Side-chain preferences of a minibinder against a lectin domain of the secretory phospholipase A2 receptor

The binder covered two adjoining surfaces on a C-type lectin domain of the secretory phospholipase A2 receptor from Pongo abelii. One was a strand near the domain's amino terminus, which paired with the binder's first strand. The other was a helix with exposed aromatic side chains, which met the binder's second strand and second helix. All complexes described here were modelled, and all binding outcomes were predicted rather than measured.

Target sequence: YQDAEYLFHTFASEWLNFEFVCSWLHSDLLTIHSAHEQEFIHSKIKALSKYGASWWIGLQEERANDEFRWRDGTPVIYQNWDTGRERPVNNQSQRCGFISSITGLWGSEECSVSMPSICK

Starting binder, 69 residues: GDDDNDDPNEVLSFTELVFRPNGPEKPGEPVPRTVRLTIAELNKLPPEKGRGVKRAMRVSQRNVRAAAQ

Folding the sequences together gives this model.
């Protein structure tokens, strides 16, 4: 992670729009693979919390009720899910993953919700 | 669609904060970078990708103008 470049976008848009923005910038939506990377990201978005409490990251359900996967294809080994956030998947919409600037914990939301985002 | 009526010379922009943990920047100080491109440049992308980038940039551009007022 120390050799990576992180792009923080303080305006809100849909998850898919940011997937395309990141791709256009030769990046991907953020992946987090260690506690050190998690702490780094949390410290940055905590300082930027005036722009949003939730930030899109590169987690997406492949289908409703499916496992979340990193969009760059890497395995989700390190996890920081907010266990109080359920997976009530009675809807037909894909859900996407975000990180809280408040707690640093990961959550899921409908991918059409607008949030700021992070590319890596 | 409605995107087909866009002016190809329209310029869209947004500002992003760039941070490199091992970069020359001071720790904890991201570097702002303005990204600018035209609709014509977006039209060179695959249609779905161009549409997504355009939608995101238009939201950002509106927010920048509101903040400047």
């Amino acid at each position: 992670y120390q050799d990576a470049e992180y792009l923080f976008h303080t305006f809100a848009s849909e998850w898919l729009n940011f997937e395309f923005v990141c791709s256009w910038l030769h990046s991907d939506l953020l992946t987090i693979h260690s506690a050190h990377e998690q702490e780094f990201i949390h410290s940055k978005i905590k300082a930027l919390s005036k722009y949003g409490a939730s930030w899109w990251i590169g987690l997406q359900e492949e289908r409703a009720n499916d496992e979340f996967r990193w969009r760059d294809g890497t395995p989700v080994i390190y996890q920081n899910w907010d266990t109080g956030r359920e997976r009530p998947v009675n809807n037909q919409s894909q859900r996407c993953g975000f990180i809280s600037s408040i707690t640093g914990l990961w959550g899921s939301e409908e991918c059409s919700v607008s949030m700021p985002s992070i590319c890596k | 669609g409605d995107d087909d009526n866009d002016d190809p010379n329209e310029v869209l922009s947004f500002t992003e904060l760039v941070f490199r943990p091992n970069g020359p920047e001071k720790p904890g100080e991201p570097v702002p970078r303005t990204v600018r491109l035209t609709i014509a440049e977006l039209n060179k992308l695959p249609p779905e990708k161009g549409r997504g980038v355009k939608r995101a940039m238009r939201v950002s551009q509106r927010n920048v103008r509101a903040a400047a007022q």

Each mutant was made from the running best, initially this starting design, and compared with it.

Mutating binder proline 21 to valine and asparagine 22 to arginine lowered predicted binding. In the loop after the first strand, Pro21 had rested against target Tyr1, Gln2, Tyr6 and Phe40, while Asn22 hydrogen-bonded to target Gln2 and Asp3. The mutant could not be placed reliably. Losing either the rigid ring or the small polar amide may have unsettled the loop.

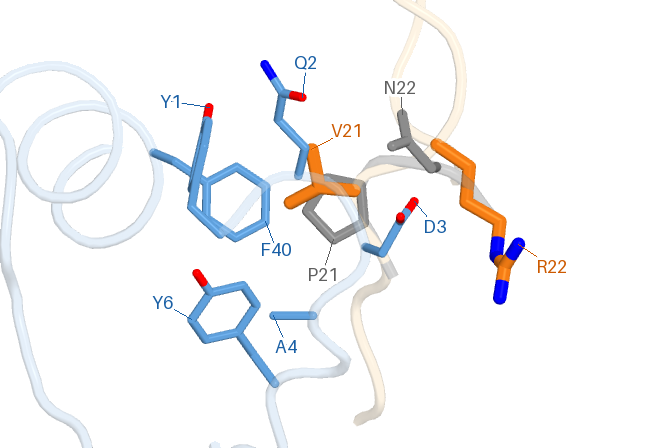
Proline 21 to valine and asparagine 22 to arginine near target Gln2, Asp3, Tyr6 and Phe40, with old side chains gray, new ones orange and target residues blue. These views use one predicted model apiece and draw its polar contacts as dashes; the description keeps to bonds found in a majority of the models.

The mutant with arginine 33 to threonine and valine 53 to isoleucine was predicted to associate about as readily as the running best, and was not kept. Thr33 gave up a salt bridge to target Glu5, whereas Ile53, on the second helix, retained target Phe20 and Val21 and also reached Trp24. The effects may have cancelled, or both may have been small.

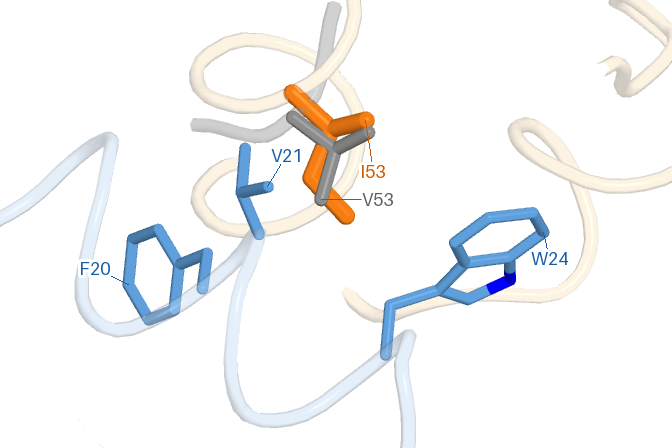
Valine 53 to isoleucine beside target Phe20, Val21 and Trp24.

The computed outcome of arginine 20 to proline was a large loss of binding. Binder Arg20 had lain against target Glu5 and formed a salt bridge with it, and no dependable complex emerged for the mutant. Proline removes the charge and constrains the backbone, either of which could have harmed this loop.

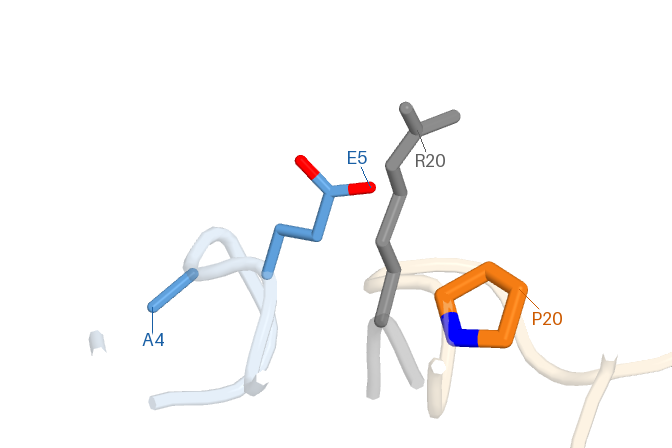
Arginine 20 to proline beside target Ala4 and Glu5.

With valine 53 to leucine, the modelled grip was about as tight as before, and the running best stood. Leu53 kept target Val21 but exchanged Phe20 for Phe11 and Asn17. Binder Ala56 also met target Phe11, while contacts from binder Val35 to Trp24 and Glu48 to Phe20 disappeared, as did the hydrogen bond from binder Lys49 to Ser23. The differently branched side chain apparently shifted the packing without net benefit.

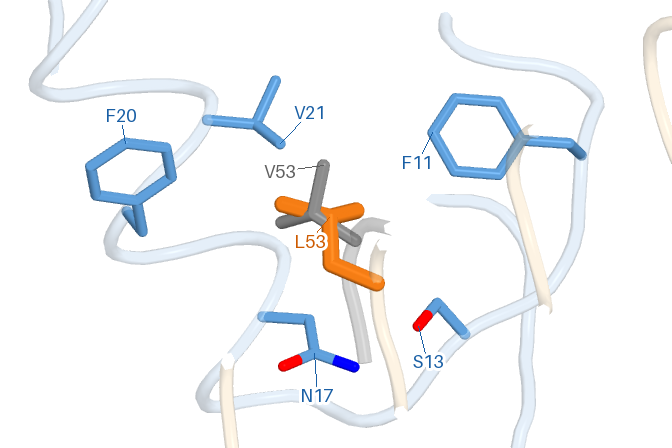
Valine 53 to leucine near target Phe11, Asn17, Phe20 and Val21, with the old binder laid onto the new pose.

Arginine 20 to phenylalanine with lysine 49 to serine was estimated to diminish binding. The pair removed the salt bridge from Arg20 to target Glu5 and shortened a side chain that had stretched across target Phe20 and Trp24 and hydrogen-bonded to Ser23. The mutant's placement was uncertain, and neither mutation could be blamed alone.

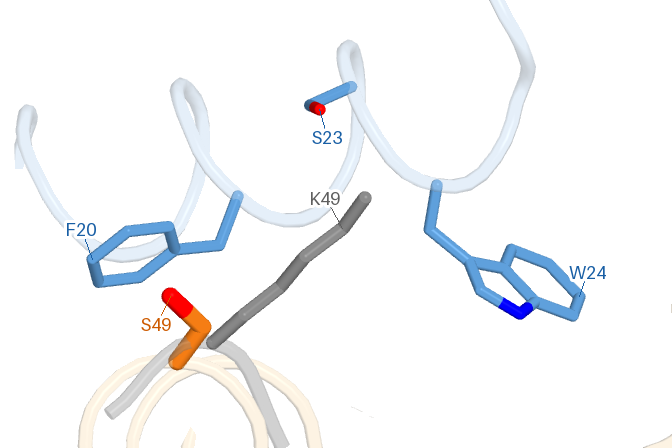
Lysine 49 to serine near target Phe20, Ser23 and Trp24, with the mutant laid onto the earlier pose.

Asparagine 63 to methionine left predicted binding essentially flat and was not retained. Binder Asn63 had only grazed target Phe11, and Met63 merely brushed Ala12, so the position seemed too peripheral to reward a longer hydrophobic side chain.

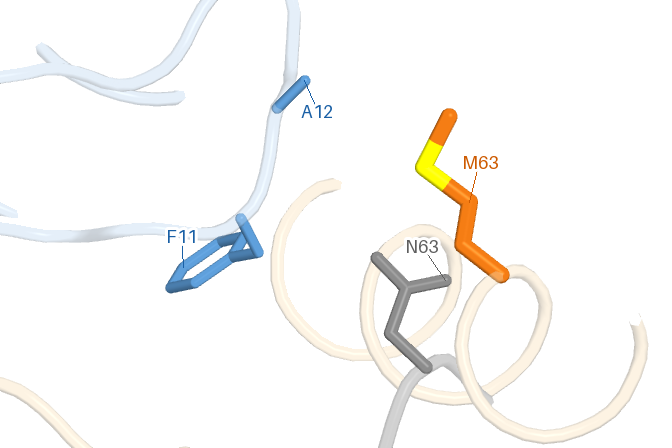
Asparagine 63 to methionine near target Phe11 and Ala12.

The mutant carrying leucine 17 to valine and arginine 33 to phenylalanine was expected to associate far less readily. Binder Leu17 had paired its backbone with target Phe8 and set its side chain against Leu48. The shorter valine may have fallen short of that partner, and Phe33 could not replace the salt bridge to target Glu5, but there was no trustworthy complex to test either explanation.

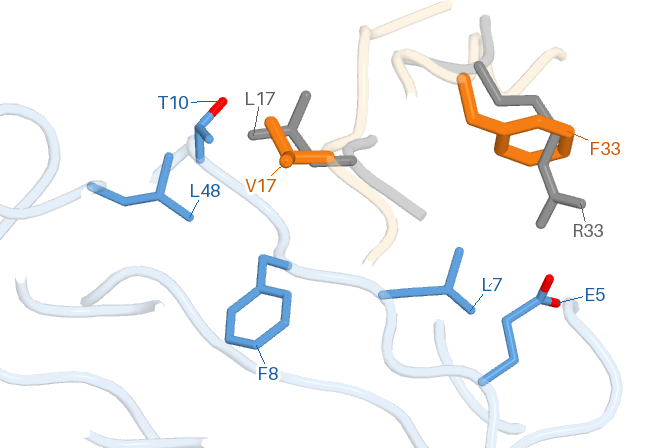
Leucine 17 to valine and arginine 33 to phenylalanine near target Glu5, Phe8 and Leu48.

The predicted result of phenylalanine 19 to isoleucine with valine 53 to isoleucine was an improvement, and this mutant became the running best. Ile19 preserved the backbone hydrogen bond to target Tyr6 and the packing on Phe40 and Lys44, and added Phe8. Ile53 again reached target Trp24. Isoleucine suits strands and may have fitted position 19 better than a bulky ring, although neither mutation was tested alone.

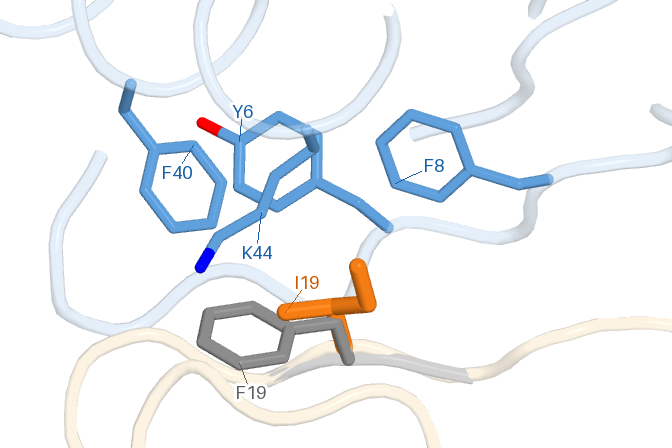
Phenylalanine 19 to isoleucine among target Tyr6, Phe8, Phe40 and Lys44.

After arginine 20 to asparagine and lysine 49 to arginine, the computed grip was looser. Asn20 still touched target Glu5 but formed no salt bridge. Arg49 left target Phe20 and Ser23 for a salt bridge with Glu14, packing on Leu16 and a hydrogen bond to Asn17, while binder Leu45 replaced Glu48 against target Phe20. These and other new contacts apparently did not repay those surrendered.

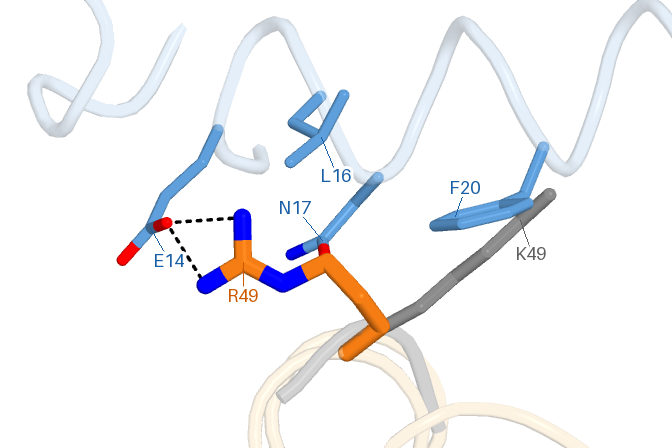
Lysine 49 to arginine near target Glu14, Leu16, Asn17 and Phe20, with the old binder laid onto the new pose.

Glutamate 48 to methionine with serine 60 to methionine was estimated to weaken binding. Both positions on the second helix kept their partners, target Phe20 and Phe11 respectively, so the contacts did not explain the decline.

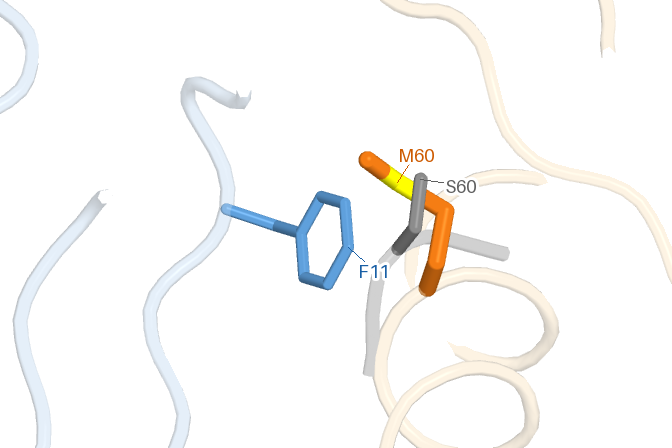
Serine 60 to methionine beside target Phe11.

Arginine 33 to phenylalanine with glycine 52 to serine sent predicted binding sharply down, and the mutant found no convincing position on the target. Phe33 again removed a positive charge facing target Glu5. Binder Gly52 had only skimmed target Asn17 and Phe20, but adding a side chain there may have crowded the two helices.

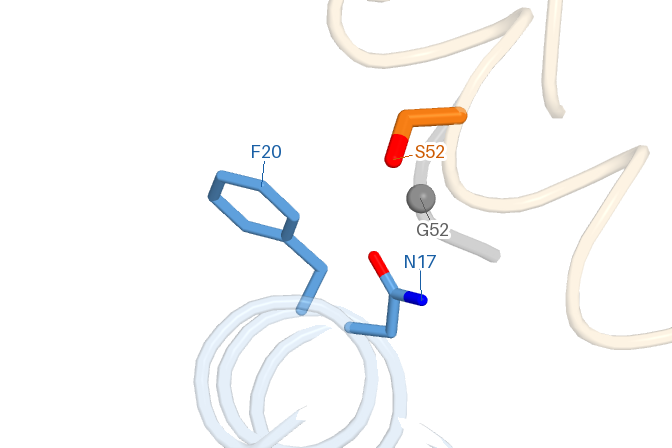
Glycine 52 to serine near target Asn17 and Phe20, with the mutant laid onto the earlier pose.

With phenylalanine 14 to tryptophan and proline 21 to tyrosine, the binder was predicted to associate much less readily. Phe14 had covered target His9 and Phe11, and Pro21 had nestled among target Tyr1, Tyr6 and Phe40. Both replacements were larger, which suggested crowding, though the modelled complex was too uncertain to confirm it.

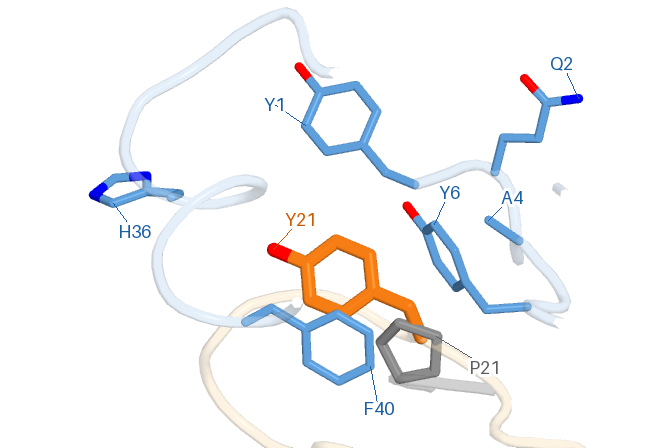
Proline 21 to tyrosine near target Tyr1, Gln2, Tyr6 and Phe40.

The computed outcome of glutamate 48 to glycine with isoleucine 53 to tyrosine was a large loss. Gly48 made no lasting contact, and Tyr53 kept target Val21 but abandoned Phe20 and Trp24 for Phe11, Ser13 and Asn17. Binder Lys49 lost its hydrogen bond to target Ser23. The large ring may have displaced the helix, and glycine may have destabilised it.

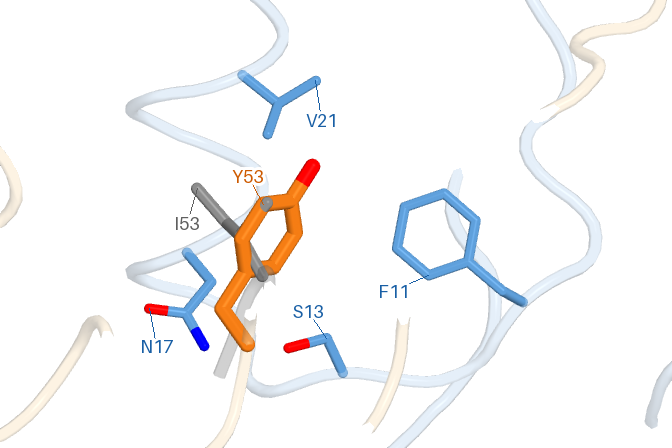
Isoleucine 53 to tyrosine near target Phe11, Ser13, Asn17 and Val21, with the old binder laid onto the new pose.

Leucine 37 to threonine tightened the modelled grip and was carried forward. Thr37, on the second strand, stayed against target Trp24, and binder Leu42 and Met57 now joined it there. The smaller, strand-favouring side chain probably let its neighbours close around the indole ring.

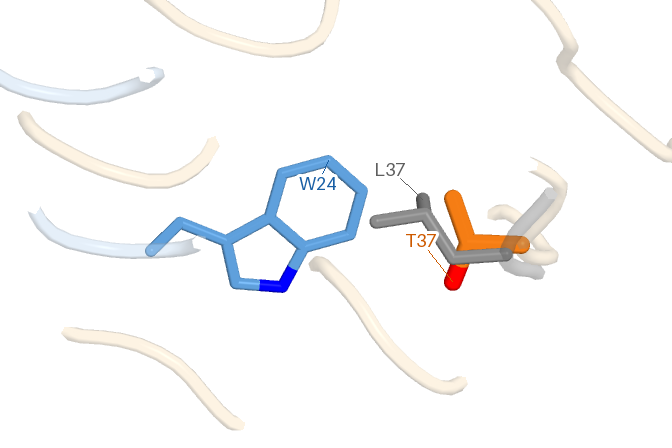
Leucine 37 to threonine beside target Trp24.

Phenylalanine 14 to histidine was estimated to reduce binding. His14 held target Phe11 but lost His9, and a new contact between binder Ala56 and target Phe11 did not appear to compensate. The more polar ring was probably a poorer cover for this patch.

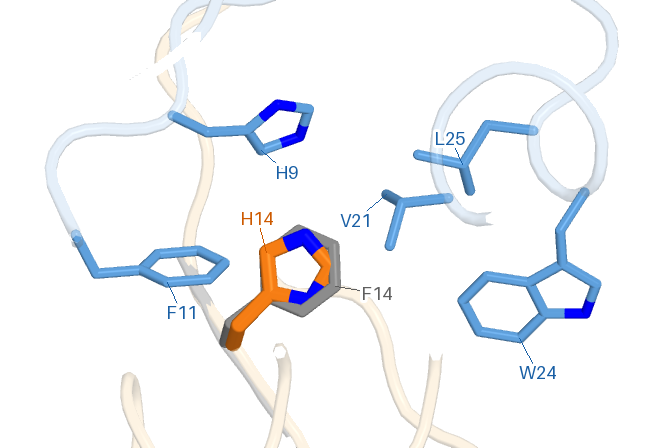
Phenylalanine 14 to histidine near target His9, Phe11 and Val21.

Phenylalanine 14 to isoleucine with asparagine 63 to alanine raised predicted binding, and both mutations were kept. Ile14 retained target His9 and Phe11 and added Val21, while binder Ala56 and Val59 settled against target Phe11. Ala63, like Asn63, only grazed that ring. Closer aliphatic packing at position 14 and alanine's preference for helices could each have contributed.

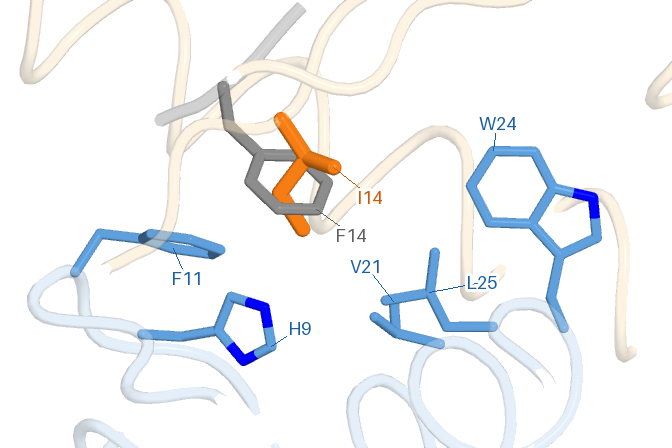
Phenylalanine 14 to isoleucine near target His9, Phe11 and Val21.

This mutant was the best overall, differing from the start by Ile14, Ile19, Thr37, Ile53 and Ala63. It was predicted to bind far better than the starting design, and its interface was modelled with confidence.

Final binder: GDDDNDDPNEVLSITELVIRPNGPEKPGEPVPRTVRTTIAELNKLPPEKGRGIKRAMRVSQRAVRAAAQ

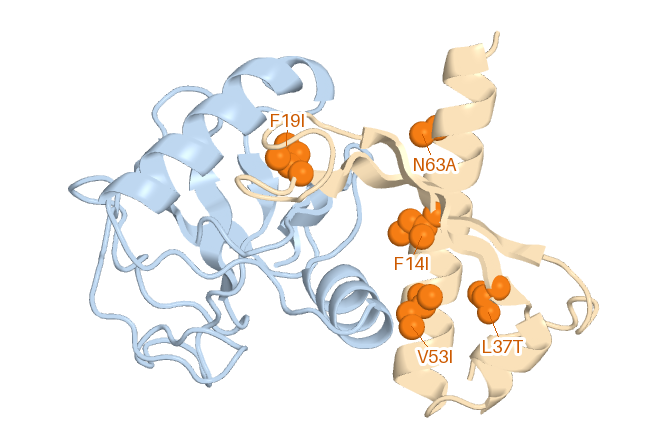
The final complex, with the target pale blue, the binder pale orange and side chains that differ from the start as orange spheres.

Taken together, the predictions favoured a binder whose first strand paired with target Phe8 and Tyr6 through Leu17 and Ile19, with branched aliphatic side chains at positions 14 and 19. They favoured keeping Pro21 and Asn22 against the target's amino terminus and arginines facing target Glu5. Every mutant lacking binder Arg20 fared worse, whereas the evidence for Arg33 was mixed. Over target Phe20, Ser23 and Trp24, the preferred binder combined a small Thr37, a medium-sized hydrophobic Ile53 and the long, hydrogen-bonding Lys49.

The clearest residues to avoid in the binder were proline at position 20 and histidine at 14, each unfavourable in the predictions on its own. Tryptophan at 14, tyrosine at 21 or 53, phenylalanine at 33, and replacements of Leu17, Glu48, Gly52 or Ser60 were disfavoured only within double mutants, so the case against each remained less certain.